# A nanobody against a PemK/MazF family toxin

The surface this nanobody covers is a patch of strands and neighboring loops, with an exposed tryptophan among aliphatic and charged side chains. It belongs to a PemK/MazF family toxin from a type II toxin-antitoxin system of Actinomycetota.

Target: MPHRAEIWWAEVPGDKVRPVLVLTRERFIVRLHSVLVAPVTSRVRGIPTEVELTEQDGLPRACAANLDNLFTLRRERLRERIALLPAVRMDEVCRAYRFAAGC

Starting binder: EVQLQESGGGLVQAGGSLRLSCAASGSITSIYLMGWYRQAPGKQREVVAVIFDSGNAFYVDSVKGRFTISRDNAKNTVYLQMNSLKPEDTAVYYCNVILDPAFDDDEWGKGTLVTVSS

Predicted starting complex, target first:
Amino acid sequence: MPHRAEIWWAEVPGDKVRPVLVLTRERFIVRLHSVLVAPVTSRVRGIPTEVELTEQDGLPRACAANLDNLFTLRRERLRERIALLPAVRMDEVCRAYRFAAGC
Amino acid sequence: EVQLQESGGGLVQAGGSLRLSCAASGSITSIYLMGWYRQAPGKQREVVAVIFDSGNAFYVDSVKGRFTISRDNAKNTVYLQMNSLKPEDTAVYYCNVILDPAFDDDEWGKGTLVTVSS
Repeated sequence: MPHRAEIWWAEVPGDKVRPVLVLTRERFIVRLHSVLVAPVTSRVRGIPTEVELTEQDGLPRACAANLDNLFTLRRERLRERIALLPAVRMDEVCRAYRFAAGC
Repeated sequence: EVQLQESGGGLVQAGGSLRLSCAASGSITSIYLMGWYRQAPGKQREVVAVIFDSGNAFYVDSVKGRFTISRDNAKNTVYLQMNSLKPEDTAVYYCNVILDPAFDDDEWGKGTLVTVSS
């Protein structure tokens, strides 16, 4: 069962397996068939809609969650957990999301 | 700069076995993730199995217990042993490699056709 703030290797239809960060509100995950995710990319551009992630976050090297490219996946497509981000990192994610959404 | 060569596809009767191979060549320092994907006519390409440089692997549910992925890091080669084949396994099978350390630095093979007849 995936949880908010977790990073998972995911089946993405039409694409290779890629890491994603789970954004769906925790209390809604068990009630929904799909979860909202941000892709994790190793090509860091340093833009405000990216949150840089490092080995201290449990990633194998420097990478970023891309809040400009959110999508939904069925929960069953989350296959293997990589990491869990702490609350302070999720505050950064929420700020990047508000920037991406113009809020 | 990295080239992938798949082999081992073909026509086989239901219940049969095939072994796919995919060799990576070119300018390679390491390969983080290797995997097999398949695409049936009219469908999206889907993951079949992936294997990490650690040897950890995962499989789509429809092939668990029938397919085995393995890799030979010295040869930069990934294998898919496909047993107990079913007609629904018919697809073009593609190899994909993700180069260490970039998740978005990947290469695809050209594909090898597997046909499973009744």

All structures and binding changes here are computed predictions, not observations. Numbering is sequential along each chain, without an antibody scheme.

At the outset, binder Y32, L33, F52 and F103 lie against target W9, while binder D104 and D106 form salt bridges with target R18 and K16, respectively. Each step alters the baseline, the best design so far.

Step 1. Relative to the baseline, P to T at position 101 with F to R at position 103 makes a much poorer predicted binder. No reliable pose emerges. In CDR3, P101 has no stable contact, but F103 rests on target W9, P19 and V40, a nonpolar patch that probably suits arginine badly.

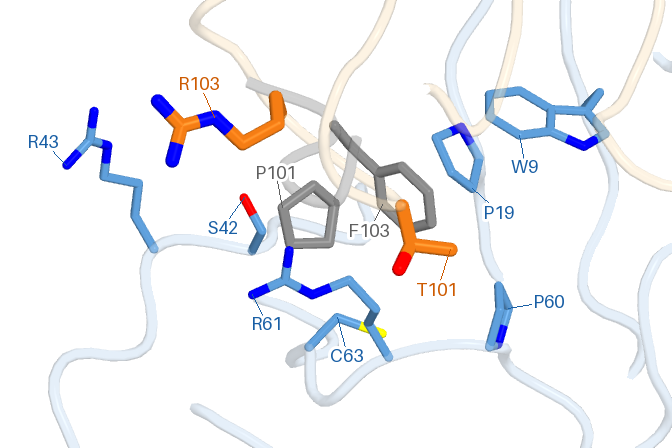
The changes P to T at 101 and F to R at 103 near target W9, P19 and R61, with old side chains gray, new ones orange and target residues blue. Each close-up shows one of several predicted models, with close polar atoms joined by dashes; the description keeps to bonds found in a majority of the models.

Step 2. Changing N to K at position 56 and D to E at position 100 is predicted to be favorable for binding. In CDR2, asparagine only grazes target E80, whereas the longer, positive lysine forms a salt bridge with it. Binder E100 brushes target R61, where D100 had no lasting contact. The bridge is a plausible cause, though not isolated. Both changes enter the baseline.

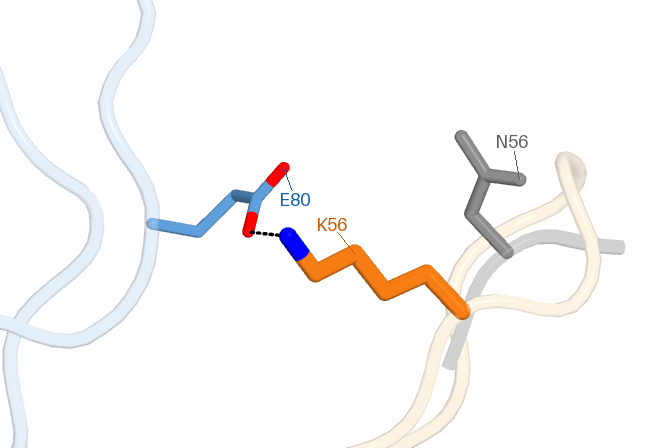
The change N to K at 56 beside target E80.

Step 3. Modeling suggests that, upon K to N at position 56 and D to E at position 106, the binder loses much affinity. Either acid at 106 pairs with target K16, so suspicion falls on the lost bridge to target E80. However, binder Y59 also loses a backbone hydrogen bond to target R79, and binder N96 leaves target K16.

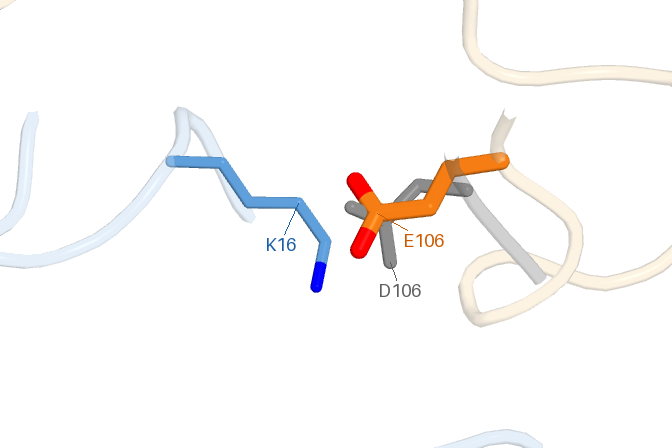
The change D to E at 106 beside target K16.

Step 4. Note on P to M at position 101 with F to Y at position 103: predicted binding goes down. Methionine reaches target W9, P60 and I82, where proline only skimmed R61. Tyrosine gives up the packing F103 has on target P60 and C63 in this baseline, making a backbone hydrogen bond to K16 instead. The added nonpolar contact may not repay the displaced ring.

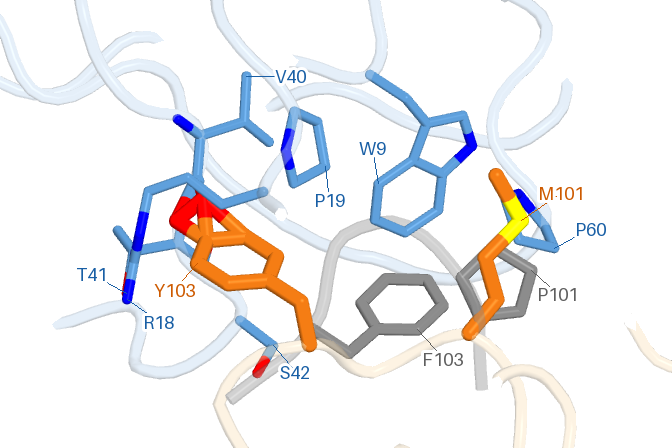
The changes P to M at 101 and F to Y at 103 near target W9, P19 and P60.

Step 5. With Y to D at position 59 and P to S at position 101, the binder is expected to grip the target better. Position 59 keeps its backbone hydrogen bond to target R79, and S101 gains one to target R61. Binder V97, F103 and D105 add backbone bonds to target K16 or R18, although binder D106 loses its bridge to K16. Removing proline may let CDR3 settle differently. Both changes are carried forward.

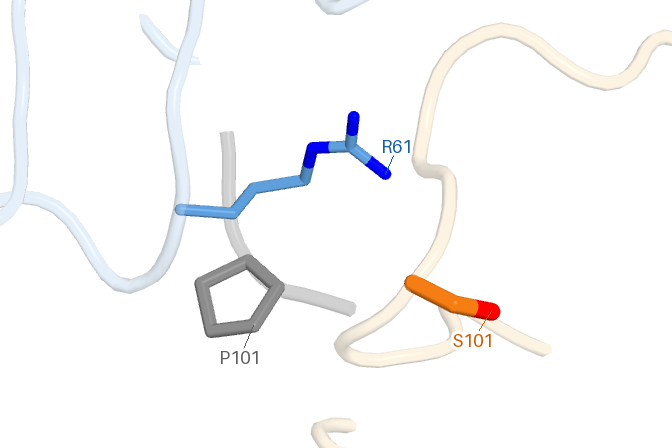
The change P to S at 101 near target R61, with the old binder laid onto the new pose.

Step 6. Think of F to R at position 52, F to P at position 58 and D to E at position 104 as a large predicted downgrade. The model cannot place this variant confidently. The two CDR2 rings had covered target W9, E80 and R79, while D104 bridged to R18 and hydrogen-bonded along T41 to R43. Any of the three changes could be responsible.

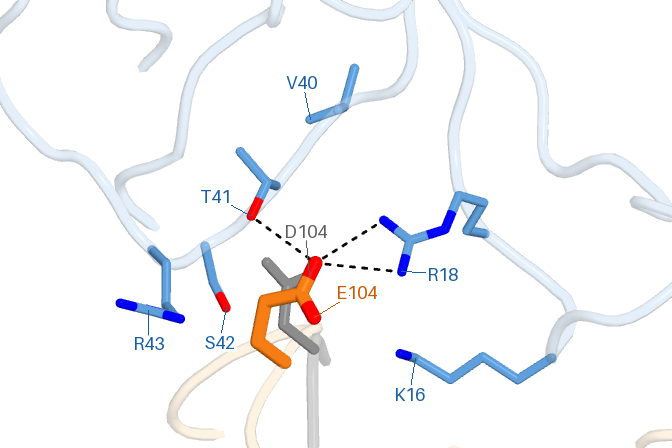
The change D to E at 104 near target R18, T41, S42 and R43.

Step 7. Relative to the baseline, L to F at position 33 with D to E at position 106 makes a far poorer predicted binder. In CDR1, phenylalanine lies against target W9 and V17, where leucine hardly reached W9. But E106 finds no stable partner, forfeiting the bridge from D106 to target R18, and binder F103 loses its backbone bond to R18. These polar losses may outweigh the new packing.

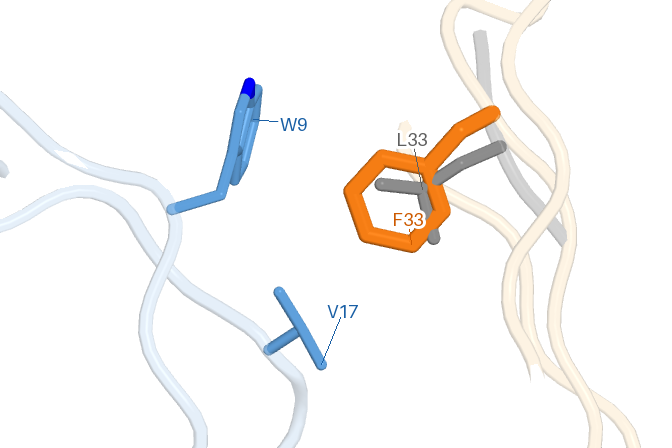
The change L to F at 33 beside target W9 and V17.

Step 8. Changing K to A at position 56 and D to S at position 104 is predicted to be strongly unfavorable. Alanine loses the bridge to target E80. Serine trades aspartate's network with target R18 and T41 to R43 for a backbone bond to K16, and binder S101 and F103 lose backbone bonds too. Removing two charged anchors together leaves their shares of the cost unknown.

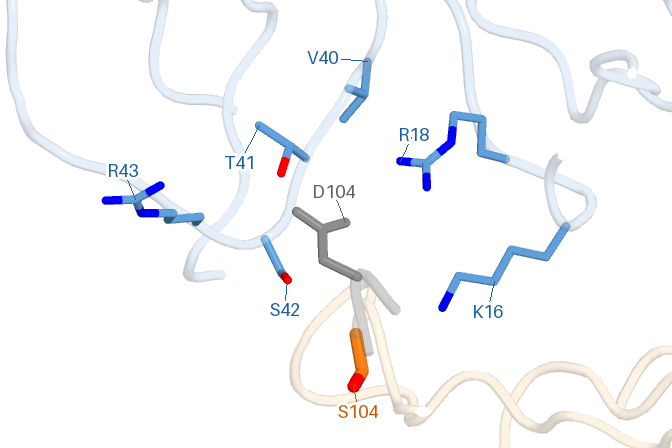
The change D to S at 104 near target K16, R18, T41 and R43.

Step 9. Modeling suggests that, upon L to F at position 33, I to Q at position 98 and D to E at position 106, the binder gains much affinity. The pose shifts. Binder F33 covers target W9 and V17, and the acid at 106 switches from target R18 to K16. Binder Y32, F52 and S54 gain contacts with target I82, R79 and E80, respectively, while framework residues release target G14 and E11.

Only Q98 separates this design from step 7, so it makes the difference in this combination. Its contacts do not explain why, since isoleucine and glutamine both rest on target W9. All three changes join the baseline.

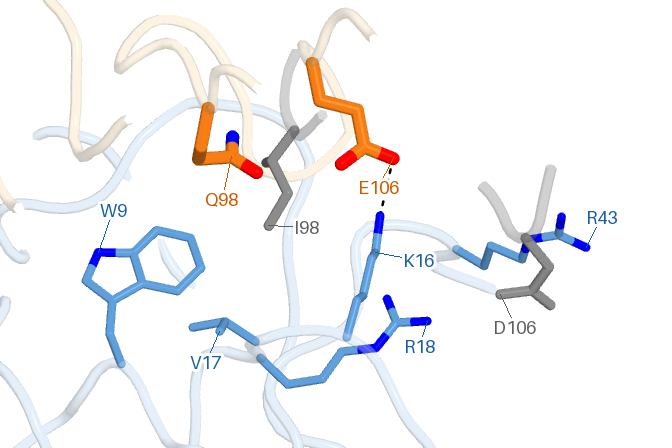
The changes I to Q at 98 and D to E at 106 near target W9, K16 and R18.

Step 10. Note on D to W at position 59, Q to V at position 98 and A to W at position 102: predicted binding falls sharply. No dependable pose results. Binder D59 only grazed target R79, and A102 target P60 and R61, so tryptophans may not fit there. Valine also removes the glutamine beside target W9.

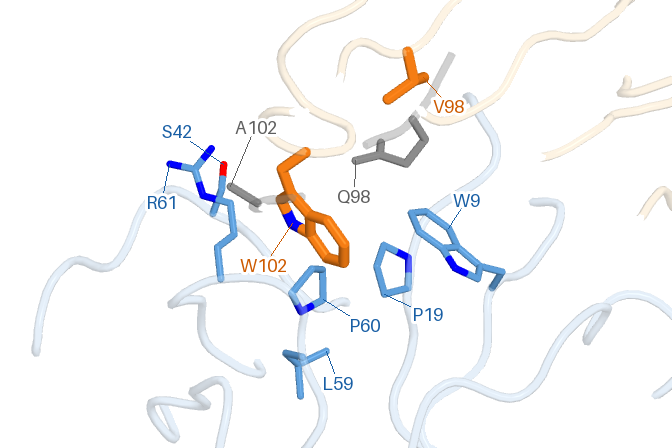
The changes Q to V at 98 and A to W at 102 near target W9, P60 and R61.

Step 11. With F to I at position 103 and E to D at position 106, the binder is expected to grip worse. Baseline F103 nestles among target W9, P19, V40, L59, P60, C63 and I82. Isoleucine keeps W9, P19 and P60 but exchanges the rest for the polar T41 and S42. Since D106 still bridges to target K16, poorer filling of this pocket is the likelier cause.

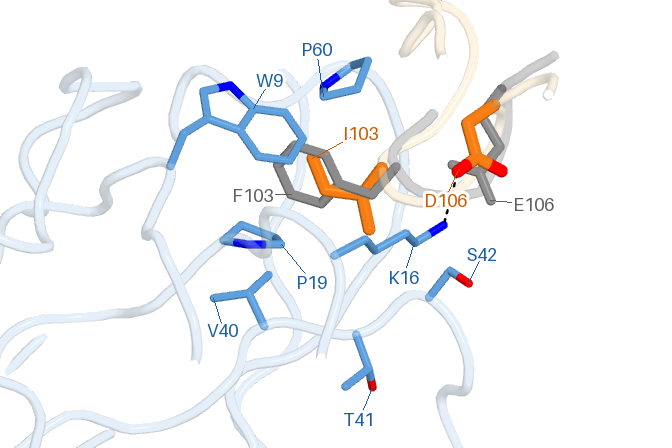
The changes F to I at 103 and E to D at 106 near target W9, K16, P19 and P60.

Step 12. Think of F to N at position 52 with E to P at position 106 as a severe predicted downgrade. The pose becomes uncertain. Asparagine lacks the broad face that F52 lays on target W9, R79 and E80, and proline cannot form the salt bridge to target K16.

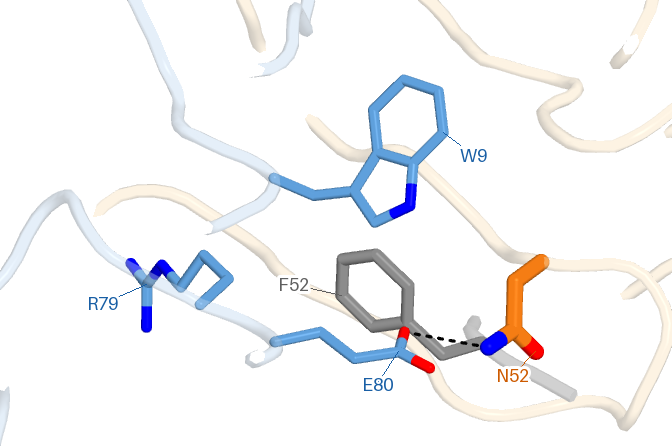
The change F to N at 52 near target W9, R79 and E80.

Step 13. Relative to the baseline, F to D at position 33 with F to W at position 52 makes a much poorer predicted binder. No convincing pose is found. Aspartate would put a charge where F33 meets the nonpolar target W9 and V17, and tryptophan may overfill the site of F52.

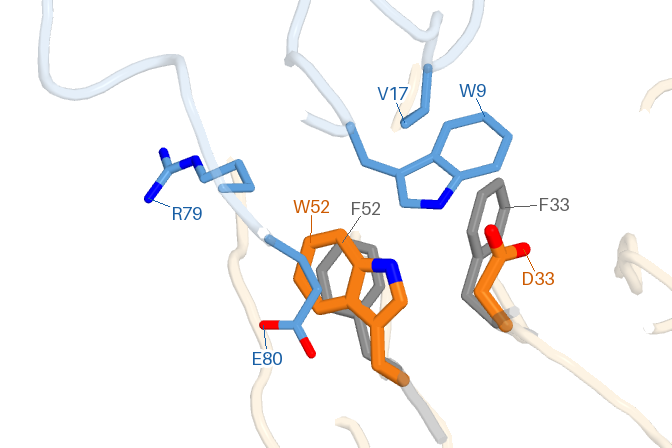
The changes F to D at 33 and F to W at 52, laid onto the earlier pose, near target W9, V17, R79 and E80.

Step 14. Changing Y to F at position 32 and D to Y at position 104 is predicted to be highly unfavorable. The model settles on no firm pose. Binder Y32, which lies on target W9, P60 and I82, loses only a hydroxyl. Replacing the small acid beside target S42 with a bulky ring seems more disruptive, but neither change is tested alone.

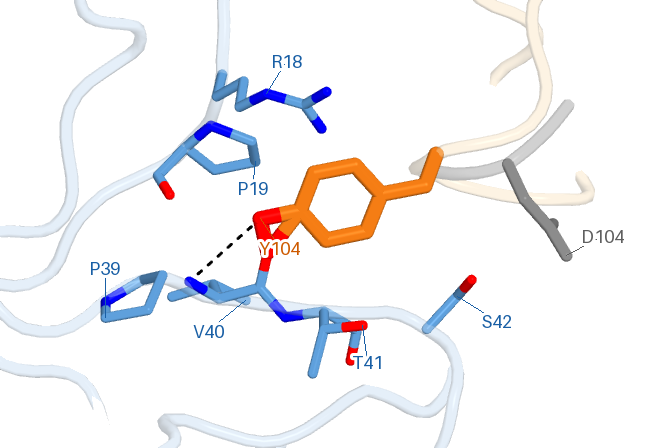
The change D to Y at 104 near target R18, T41 and S42.

Step 15. Modeling suggests that, upon F to W at position 33 and F to Y at position 52, the binder loses much affinity. Both positions stay aromatic, yet no trustworthy pose remains. The two phenylalanines share target W9, and there may be little room around it for larger side chains.

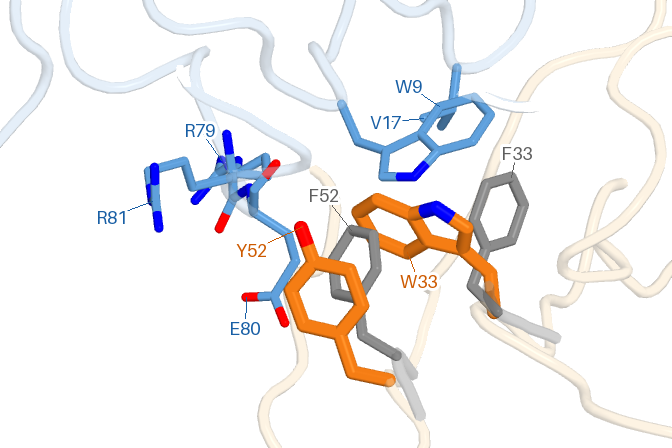
The changes F to W at 33 and F to Y at 52, laid onto the earlier pose, near target W9, V17, R79 and E80.

Step 16. Note on F to P at position 33 with E to D at position 106: predicted binding drops steeply. Proline still touches target W9 and V17, and D106 still bridges to target K16, but binder Y32 leaves target I82, as in step 11. The contacts explain little of so large a loss. Proline's smaller surface or constrained backbone may matter, as may the shorter acid.

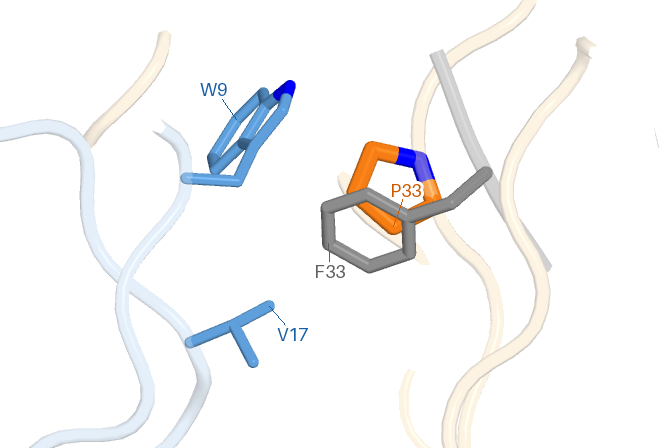
The change F to P at 33 beside target W9 and V17.

The best design is that of step 9, which keeps the changes from steps 2 and 5 and is predicted to bind far better than the start, with a confidently modeled interface.

Final binder: EVQLQESGGGLVQAGGSLRLSCAASGSITSIYFMGWYRQAPGKQREVVAVIFDSGKAFDVDSVKGRFTISRDNAKNTVYLQMNSLKPEDTAVYYCNVQLESAFDDEEWGKGTLVTVSS

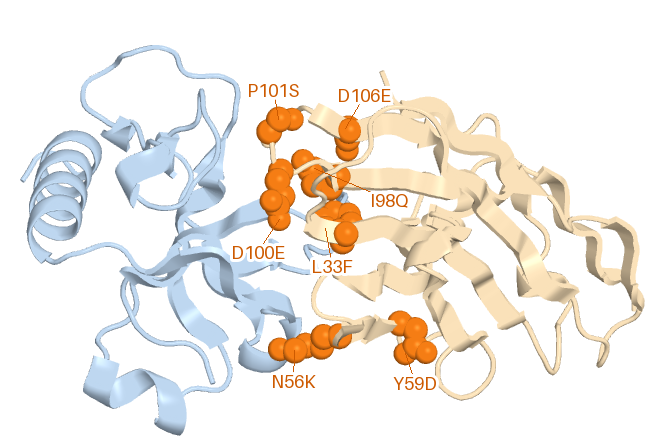
The final complex, with the target pale blue, the binder pale orange and side chains that differ from the start as orange spheres.

The predictions favor a binder that surrounds target W9 with Y32, F33, F52 and F103, the last filling the nonpolar pocket that includes target P19, V40 and P60. Around this core they favor lysine at binder position 56 for target E80, an acid at 106 for target K16, serine at 101 with its backbone bonded to target R61, and aspartate retained at 104. The pairing of F33 and E106 is favored with glutamine at 98, and disfavored with isoleucine there.

Designs fare worse when the final phenylalanines at 33, 52 or 103 give way to charged, smaller or larger residues, or when the salt bridge to target E80 is removed. Because changes always come in groups, these preferences are firmer for combinations than for single residues.